Editing a minibinder against a bacterial cyclophilin-like protein

The target was a bacterial protein annotated as containing a cyclophilin-like domain. Its binding site combined strands with neighbouring loops, and was engaged by a 70-residue minibinder.

Target sequence: MPRFFSGRLDLVALAMTAALVTPMYAQGAKAPASATPANAEPRQASYVSSRLNDKPLPVTDRASDDKGVQYVIEFDELILTILPKHEFRAALKYKQTLASKGSALGREPLQKMNVYGTWVAVGTSIRFIPDPKRGGEGLRILDGTFAGDRINVPFDYRNGSVQRRANVVLIKDDKIF

Starting binder sequence: MSEDDLAEWEVEYIMSEGAGETNPALWIPRKRRVTVDSKSDALEYVRLLKKSEGDSELFDEASIRVRRLP

A model of the two together, with the target as the first chain:
């Protein structure tokens, strides 16, 4: 409910003034430099996974393929990089190991998946649109949120018919800046 | 554990790539390396891999060989 309902014409003028003021008066709001953390765009940087499904990485998960073969999947690290021109890349480090009787059968080397594409942000929401010509068959970054140095996203992992979804908290890494 | 015998194993088998299951010219040798604790685990790896890779009719059970690497 608008607060100034007694002045309804002011609400219309305020809305039009707010649209015009944003490009003209935004320069004058220098003192509250952090006043725009809920802006339309995340900061260009690399963001490194700190938590996956509320656990510190690496995180182990179990899955089956479409033949009923069991696997142990270890997610070691996800890096999501916000690039100029509304582009992004993401890299997932993982291991997928055949499982017997609920346990990993041996040891697999660490592997990596990449996806590239573009992003669109509205408010604190962000959508990642993969470029099918530049990888991305096994990794998809889903719609998420961002605030300050943090990006929260679900992602899809696919390796053959093995599929898992996880939620990740990504923190800006100053060393890559 | 008394058996930290984790070692690299080469697993070898033959699969058909196509409808010519009975035609040996269409059968292709495959090799994989796996790090496991024992021969029985290497053989189990091949069994699970066969199941995961699809139609067992295209997998030559008699071709399965496993060999511990140095």
């Amino acid at each position: 409910m608008p607060r100034f309902f007694s002045g309804r014409l002011d609400l219309v003028a305020l809305a039009m003034t707010a649209a015009l003021v944003t490009p003209m008066y935004a320069q004058g709001a220098k003192a509250p430099a952090s006043a725009t953390p809920a802006n339309a765009e995340p900061r260009q940087a690399s963001y490194v996974s700190s938590r996956l499904n509320d656990k510190p990485l690496p995180v182990t998960d179990r899955a089956s393929d479409d033949k009923g073969v069991q696997y142990v999947i270890e997610f070691d690290e996800l890096i999501l990089t916000i690039l100029p021109k509304h582009e992004f890349r993401a890299a997932l480090k993982y291991k997928q190991t055949l499982a017997s009787k609920g346990s990993a059968l041996g040891r697999e080397p660490l592997q990596k998946m990449n996806v590239y594409g573009t992003w669109v942000a509205v408010g604190t929401s962000i959508r990642f649109i993969p470029d099918p010509k530049r990888g991305g068959e096994g990794l998809r970054i889903l719609d998420g949120t961002f605030a300050g140095d943090r990006i929260n996203v679900p992602f899809d992992y696919r390796n053959g018919s093995v599929q898992r979804r996880a939620n990740v908290v990504l923190i800006k890494d100053d060393k890559i800046f | 554990m008394s058996e930290d015998d984790l070692a690299e194993w080469e697993v070898e088998y033959i699969m058909s790539e196509g409808a010519g299951e009975t035609n040996p010219a269409l059968w292709i040798p495959r090799k994989r390396r796996v790090t496991v604790d024992s021969k029985s685990d290497a053989l189990e790896y091949v069994r699970l891999l066969k199941k995961s890779e699809g139609d067992s009719e295209l997998f030559d059970e008699a071709s399965i060989r496993v060999r511990r690497l140095p």

At the start, the binder's helix lay across hydrophobic target side chains: Asp41, Glu44 and Tyr45 met the target's Leu105, Tyr45 and Leu48 met its Leu98, and Lys51 and Ser52 met its Val69. Glu44 also hydrogen-bonded to the target's Ser100, while Thr35, in the binder's second strand, made a backbone-to-backbone hydrogen bond with the target's Arg107.

All structures here were predicted, and every effect rests on a computed rating of the interface rather than a measurement. Each mutant was made from, and compared with, the best design so far, called the incumbent. Edits always name binder residues.

Introducing Glu57→Pro gave a large improvement in predicted binding. Neither residue at this loop position made lasting contact with the target, but the binder settled into a different pose. Its Glu8 and Asp37 gained salt bridges to the target's Arg107 and its Val34 came against the target's Gly106, while the bond from Glu44 to Ser100 was lost. Proline restricts the backbone, so it may have acted indirectly by shaping the loop. This mutant became the incumbent.

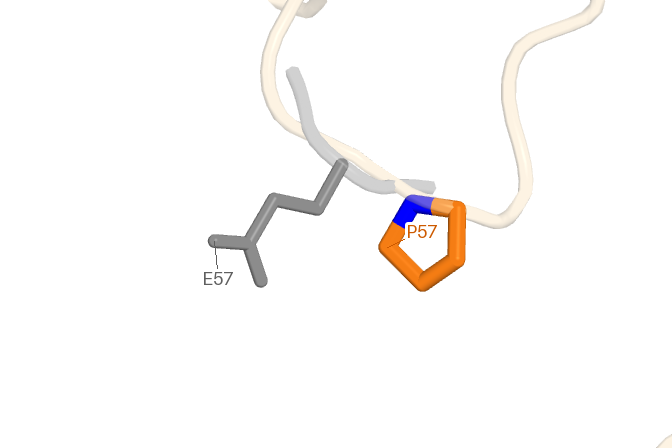
Glu57→Pro, with the old binder overlaid on the new pose, the old side chain gray and the new one orange; target residues, blue in close-ups, are too distant to appear. In every panel, a dashed line is a polar contact in that particular model; the text goes by what most predictions agree on, which may be fewer bonds.

Carrying Leu49→Phe, the binder was predicted to bind far worse than the incumbent. Leu49, in the helix, had rested against the target's Leu98, and the mutant could not be placed reliably on the target. A rigid aromatic ring probably fitted badly where a smaller, branched side chain had served.

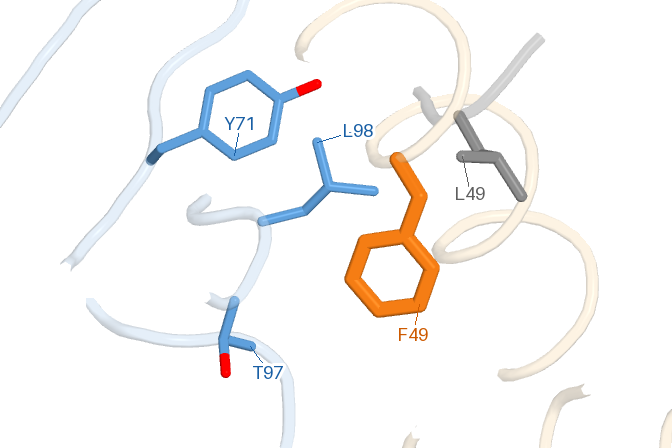
Leu49→Phe overlaid on the incumbent's pose, near the target's Tyr71, Thr97 and Leu98.

Against the incumbent, Lys51→Val with Asp55→Asn was predicted to leave a much poorer binder. Lys51, in the helix, had lain against the target's Lys67 and Val69, and Asp55, in the following loop, had formed a salt bridge with Lys67. No dependable binding arrangement emerged. Valine lacks lysine's reach and asparagine lacks aspartate's charge, so either edit could have been responsible.

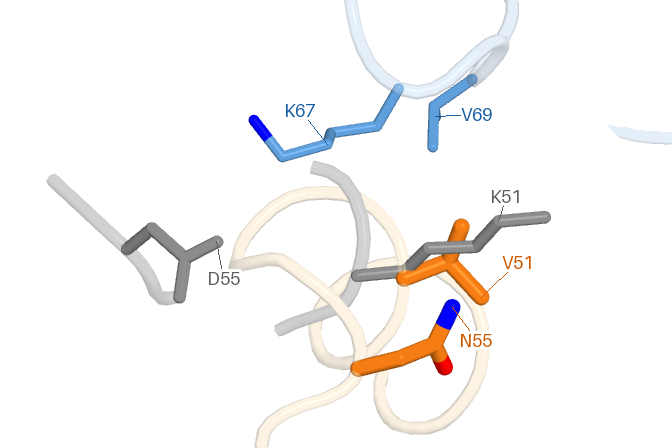
Lys51→Val and Asp55→Asn beside the target's Lys67 and Val69.

Following Gly18→Ala and Glu44→Asp, modelled binding was essentially unaltered. The shorter Asp44 gave up the helix contact with the target's Leu105, and Leu49 lost touch with Leu98. Meanwhile the binder's loop, previously unengaged at Gly18, made backbone hydrogen bonds from Ala18 and Ala19 to the target's Glu137. Gains and losses may have cancelled, and the incumbent stayed.

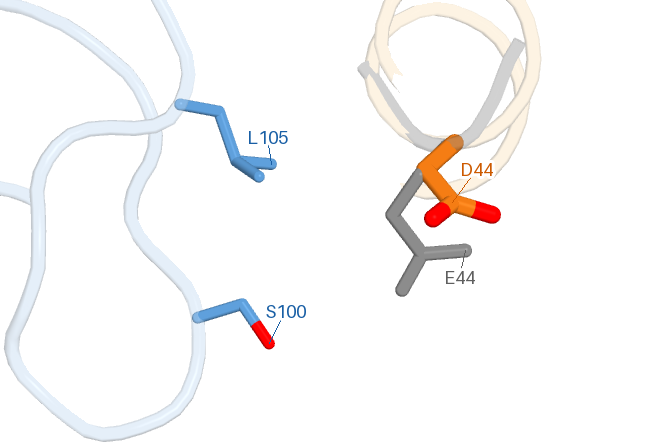
Glu44→Asp beside the target's Ser100 and Leu105.

Introducing Leu48→Met brought a steep decline in predicted binding. Leu48 had sat against the target's Leu98, and with methionine the position of the binder became uncertain. Both side chains are hydrophobic, which suggests that this helix position depended on leucine's compact, branched shape too.

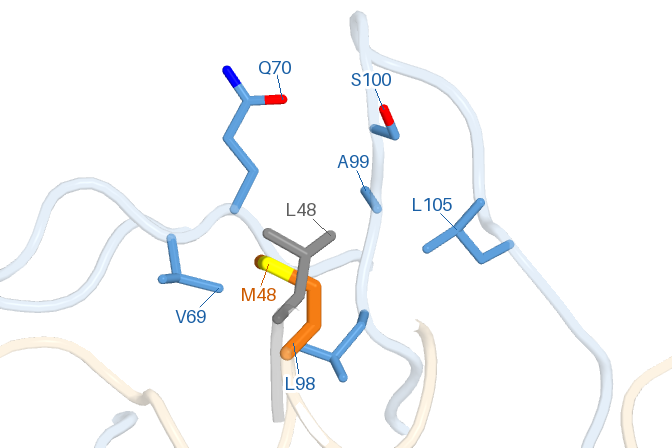
Leu48→Met overlaid on the incumbent's pose, near the target's Val69, Leu98 and Leu105.

With Glu17→Ile and Arg30→Gln, the binder was expected to bind much more weakly than the incumbent. Glu17, in the first strand, had only grazed the target's Glu137, and Arg30, in the second, had no persistent target contact. The mutant found no trustworthy placement, a loss these sparse contacts do not explain.

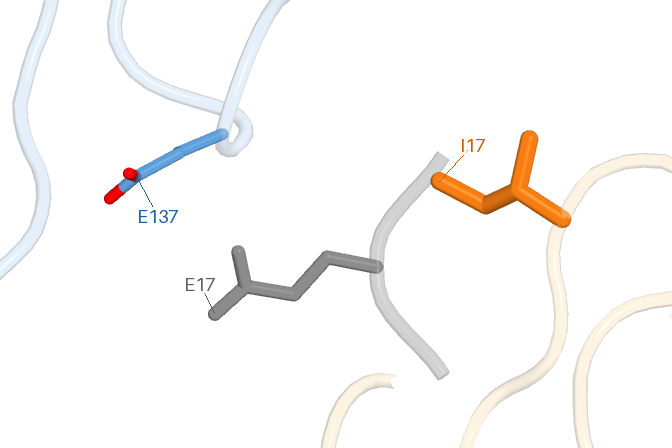
Glu17→Ile overlaid on the incumbent's pose, beside the target's Glu137.

Leu26→Asn with Glu53→Leu was predicted to leave the binder about level with the incumbent. Loop position 26 stayed clear of the target. Glu53, in the helix, had lain against the target's Gly160 and Ser161 and hydrogen-bonded to Ser161, whereas leucine kept only the Gly160 contact. The binder's Ser52 picked up a bond to Ser161, and the backbone at Gly18 and Ala19 bonded to the target's Glu137, perhaps compensating. The edits were not kept.

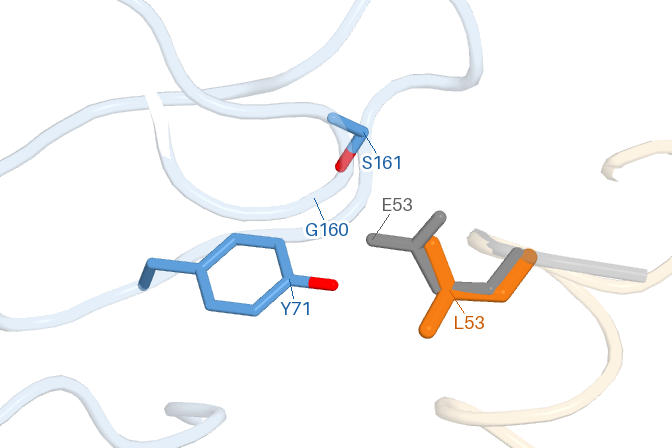
Glu53→Leu beside the target's Tyr71, Gly160 and Ser161.

After Arg33→Lys and Glu44→Phe, computed binding was greatly reduced. Arg33, in the second strand, had brushed the target's Arg107, Glu108 and Pro109, but lysine held no contact. The pose moved, and Phe44 lay against the target's Gln44 and Ala45, where glutamate had met Leu105. The ring may have favored a competing surface, though its effect cannot be separated from the lysine's.

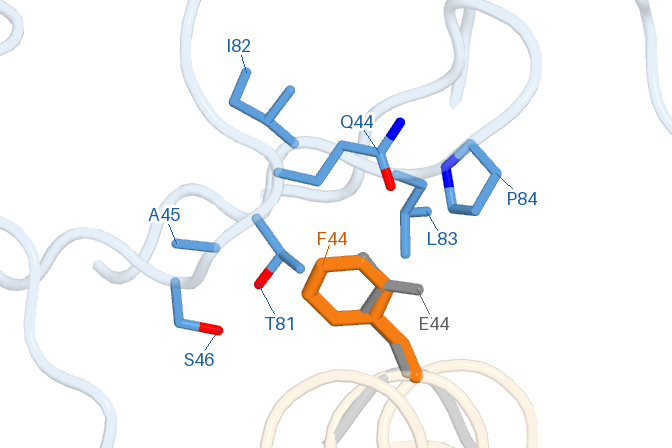
Glu44→Phe, with the old binder overlaid on the new pose, near target residues including Gln44, Ala45 and Leu83.

Introducing Arg33→Lys with Leu48→Phe produced a large drop in predicted binding. No convincing complex was modelled to replace the light contacts of Arg33 or the fit of Leu48 against the target's Leu98. Together with the methionine result, this suggested a tight shape requirement at position 48. However, Arg33→Lys had now appeared in both this mutant and the preceding one, and could have contributed to both losses.

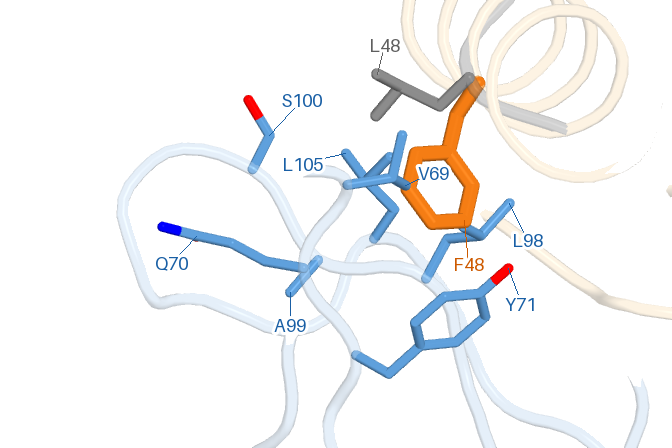
Leu48→Phe overlaid on the incumbent's pose, near the target's Val69, Leu98 and Leu105.

Carrying Asp37→Asn, the binder was predicted to bind much like the incumbent. The salt bridge from this loop position to the target's Arg107 became a hydrogen bond, and the binder's Thr35 added side-by-side contact with that arginine. An amide can still accept a hydrogen bond from arginine, so the charge appeared dispensable here. The incumbent was retained.

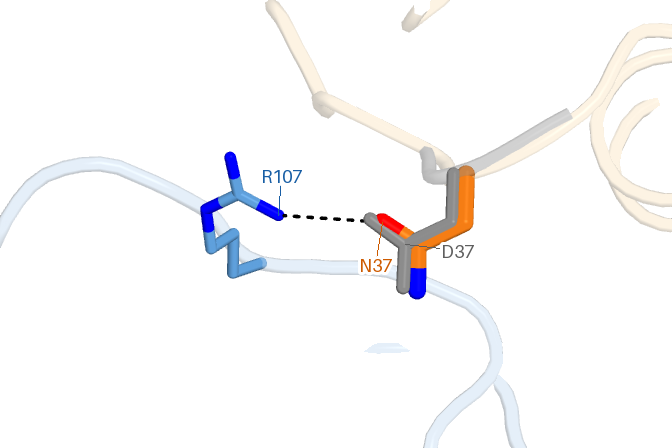
Asp37→Asn beside the target's Arg107.

Against the incumbent, Tyr45→Val left predicted binding about unchanged. The helix tyrosine had leaned on the target's Leu98 and Leu105, which valine only skimmed. The binder's Thr35 gained contact with Arg107, while Val34 lost its contact with Gly106. A small hydrophobic side chain apparently sufficed, but offered no advantage and was not kept.

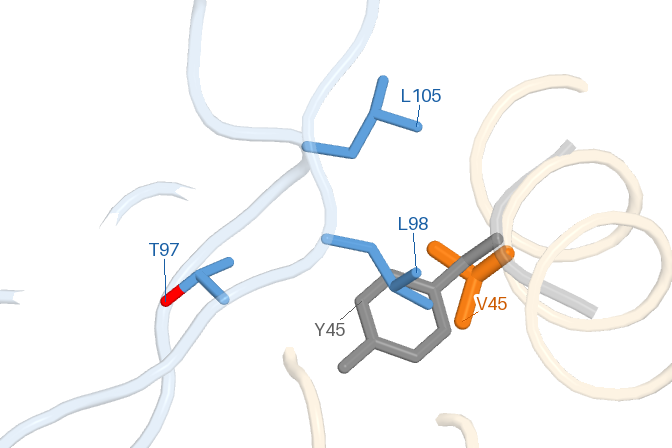
Tyr45→Val beside the target's Thr97, Leu98 and Leu105.

Following Glu8→Gln and Tyr45→Gly, modelled binding fell sharply, and the binder had no well-defined position. The first edit removed the charge behind a loop salt bridge to the target's Arg107. The second removed the entire side chain facing its Leu98 and Leu105. Unlike valine, glycine offers no hydrophobic cover and tends to destabilize helices, but either edit might account for the result.

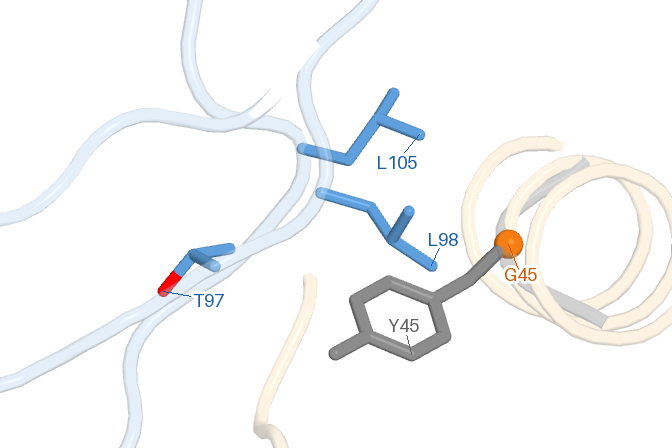
Tyr45→Gly overlaid on the incumbent's pose, near the target's Thr97, Leu98 and Leu105.

Introducing Arg32→Gln caused a large decline in expected binding. Arg32, in the second strand, had made only glancing contact with the target's Asn159, yet the mutant could not be docked with any assurance. That contact does not explain the loss, although a positive charge near the target's Glu108 may have mattered.

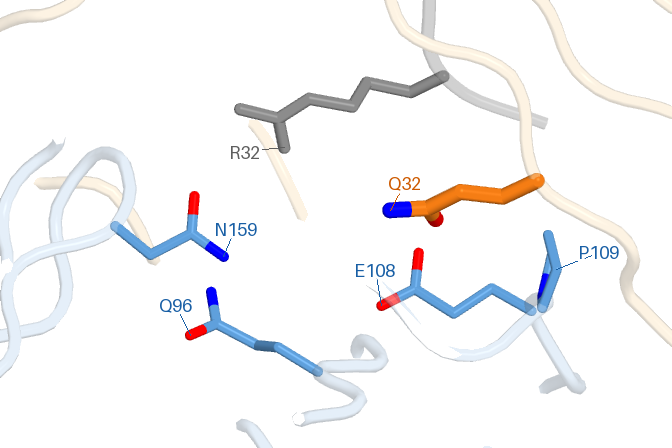
Arg32→Gln overlaid on the incumbent's pose, near the target's Gln96, Glu108, Pro109 and Asn159.

With Thr35→Arg and Asp41→Glu, the binder was predicted to bind far less well than the incumbent. Thr35 had shared a backbone hydrogen bond with the target's Arg107, and Asp41, in the helix, had just reached its Leu105. No credible arrangement was found for the mutant. Placing an arginine beside Arg107 plausibly caused repulsion or crowding, though that edit was not tested alone.

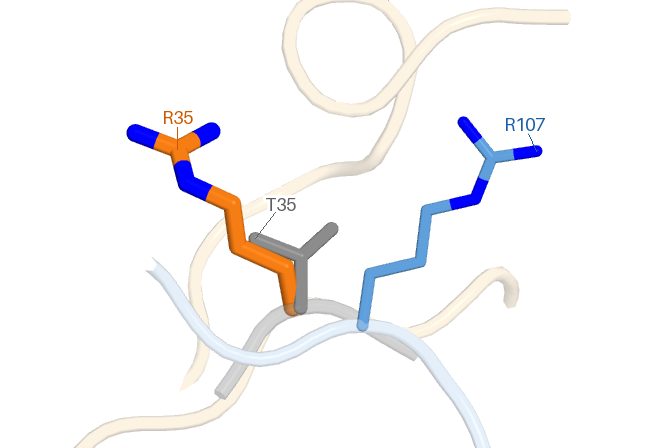
Thr35→Arg beside the target's Arg107.

Glu17→Leu with Glu53→Ser was predicted to make a far poorer binder than the incumbent. Leu17 lost the faint contact with the target's Glu137, and Ser53 lost hold of its Gly160 and Ser161. The pose shifted, restoring the bond from Glu44 to the target's Ser100 but breaking the salt bridges from Glu8 and Asp37 to Arg107 and from Asp55 to Lys67. Serine may have been too short where leucine had been tolerated, or the edit at position 17 may have been responsible.

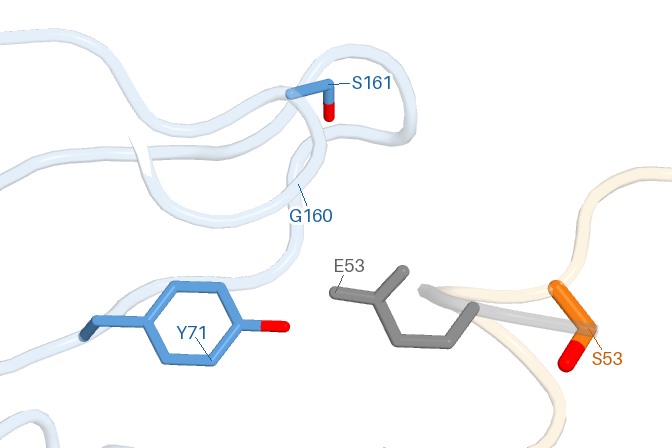
Glu53→Ser beside the target's Tyr71, Gly160 and Ser161.

Following Glu17→Met and Gly20→Phe, predicted binding was enhanced. Where glutamate had hardly reached the target's Glu137, methionine lay against both Glu137 and Met113. Loop residue Gly20 had made no lasting contact, but phenylalanine nestled against the target's Gly138, Leu139, Arg140, Asp156 and Arg158. Elsewhere, the binder's Glu21 met Gly135, Arg30 formed a salt bridge with Glu137, and Arg32 bonded to the backbone of Gln96.

An aromatic ring can bury itself against leucine and the flat faces of arginines. Methionine, being unbranched and flexible, may have fitted where isoleucine and leucine did not, although each came with a different partner edit. The gain therefore belonged to the pair, and this mutant became the incumbent.

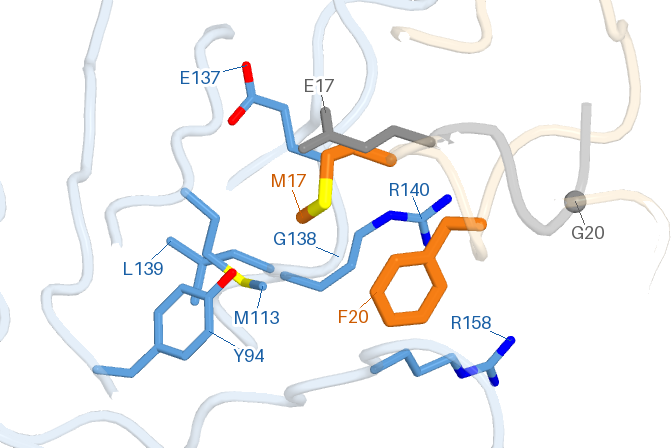
Gly20→Phe and Glu17→Met among target residues including Met113, Glu137, Leu139, Arg140 and Arg158.

Introducing Tyr45→Trp gave no appreciable shift in predicted binding. Tyrosine had contacted the target's Leu98 and Leu105 and hydrogen-bonded to the Leu98 backbone. Tryptophan spread further, to Thr97 and Gly106, but lacked that bond, and the salt bridge from the binder's Asp55 to Lys67 disappeared. As with valine, the position seemed tolerant of size, and tyrosine stayed.

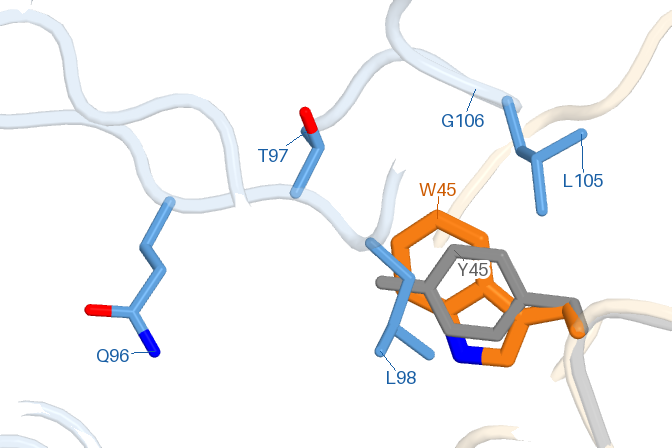
Tyr45→Trp beside the target's Thr97, Leu98, Leu105 and Gly106.

Carrying Glu21→Val, the binder was modelled as binding about as well as the incumbent. This loop position traded contact with the target's Gly135 for contact with Gly136. Glycines offer no side chain to pair with, which may explain why charged and hydrophobic residues did equally well. The edit was not kept.

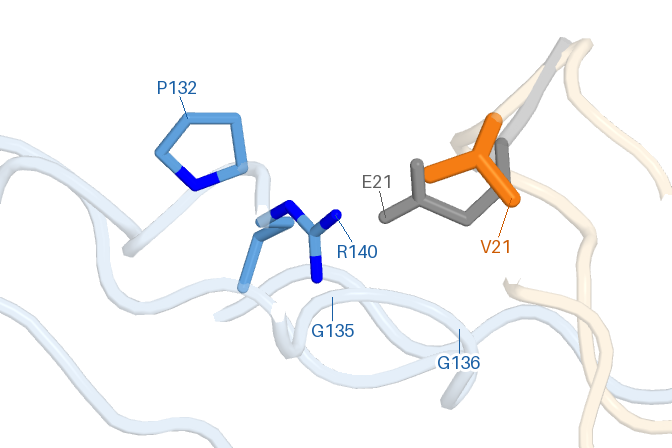
Glu21→Val beside the target's Pro132, Gly135, Gly136 and Arg140.

The best design overall carried Glu57→Pro, Glu17→Met and Gly20→Phe. It was predicted to bind far better than the starting binder, with a confidently modelled interface.

Final binder sequence: MSEDDLAEWEVEYIMSMGAFETNPALWIPRKRRVTVDSKSDALEYVRLLKKSEGDSPLFDEASIRVRRLP

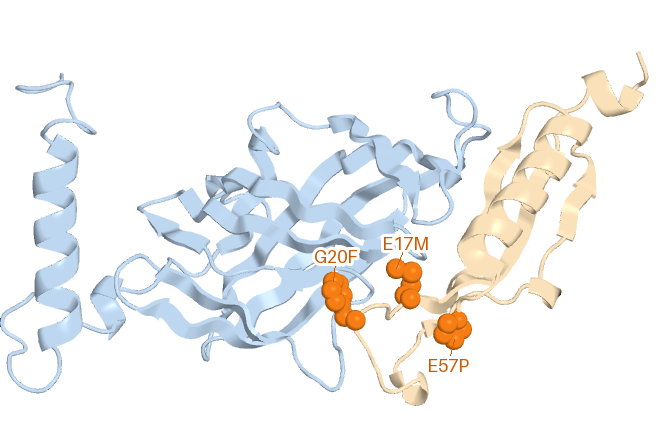
The final complex, with the target pale blue, the binder pale orange and the side chains that differ from the start shown as orange spheres.

On this target, the predictions favored a closely fitted hydrophobic helix face against its Leu98, with leucines at binder positions 48 and 49 and a hydrophobic residue, small or large, at 45. They also favored proline at 57, away from the interface, and the pairing of Met17 near the target's Met113 with aromatic Phe20 against its Leu139, Arg140 and Arg158.

Around these, the favored design matched the target's charges. Binder residues Glu8 and Asp37 faced Arg107, with asparagine acceptable at 37, while Asp55 faced Lys67, Arg30 faced Glu137 and Arg32 faced Glu108. Thr35 supplied a backbone bond to the target's Arg107, Lys51 lay against its Val69, and Ser52 and Glu53 bonded to its Tyr71 and Ser161, though leucine was tolerated at 53.

The clearest edits to avoid, by prediction, were methionine at 48, phenylalanine at 49 and glutamine at 32, each costly alone. Evidence from paired edits also counselled caution over phenylalanine at 44 or 48, glycine at 45, arginine at 35, lysine at 33, serine at 53, branched side chains at 17, and removing the charges at 8, 30, 51 or 55.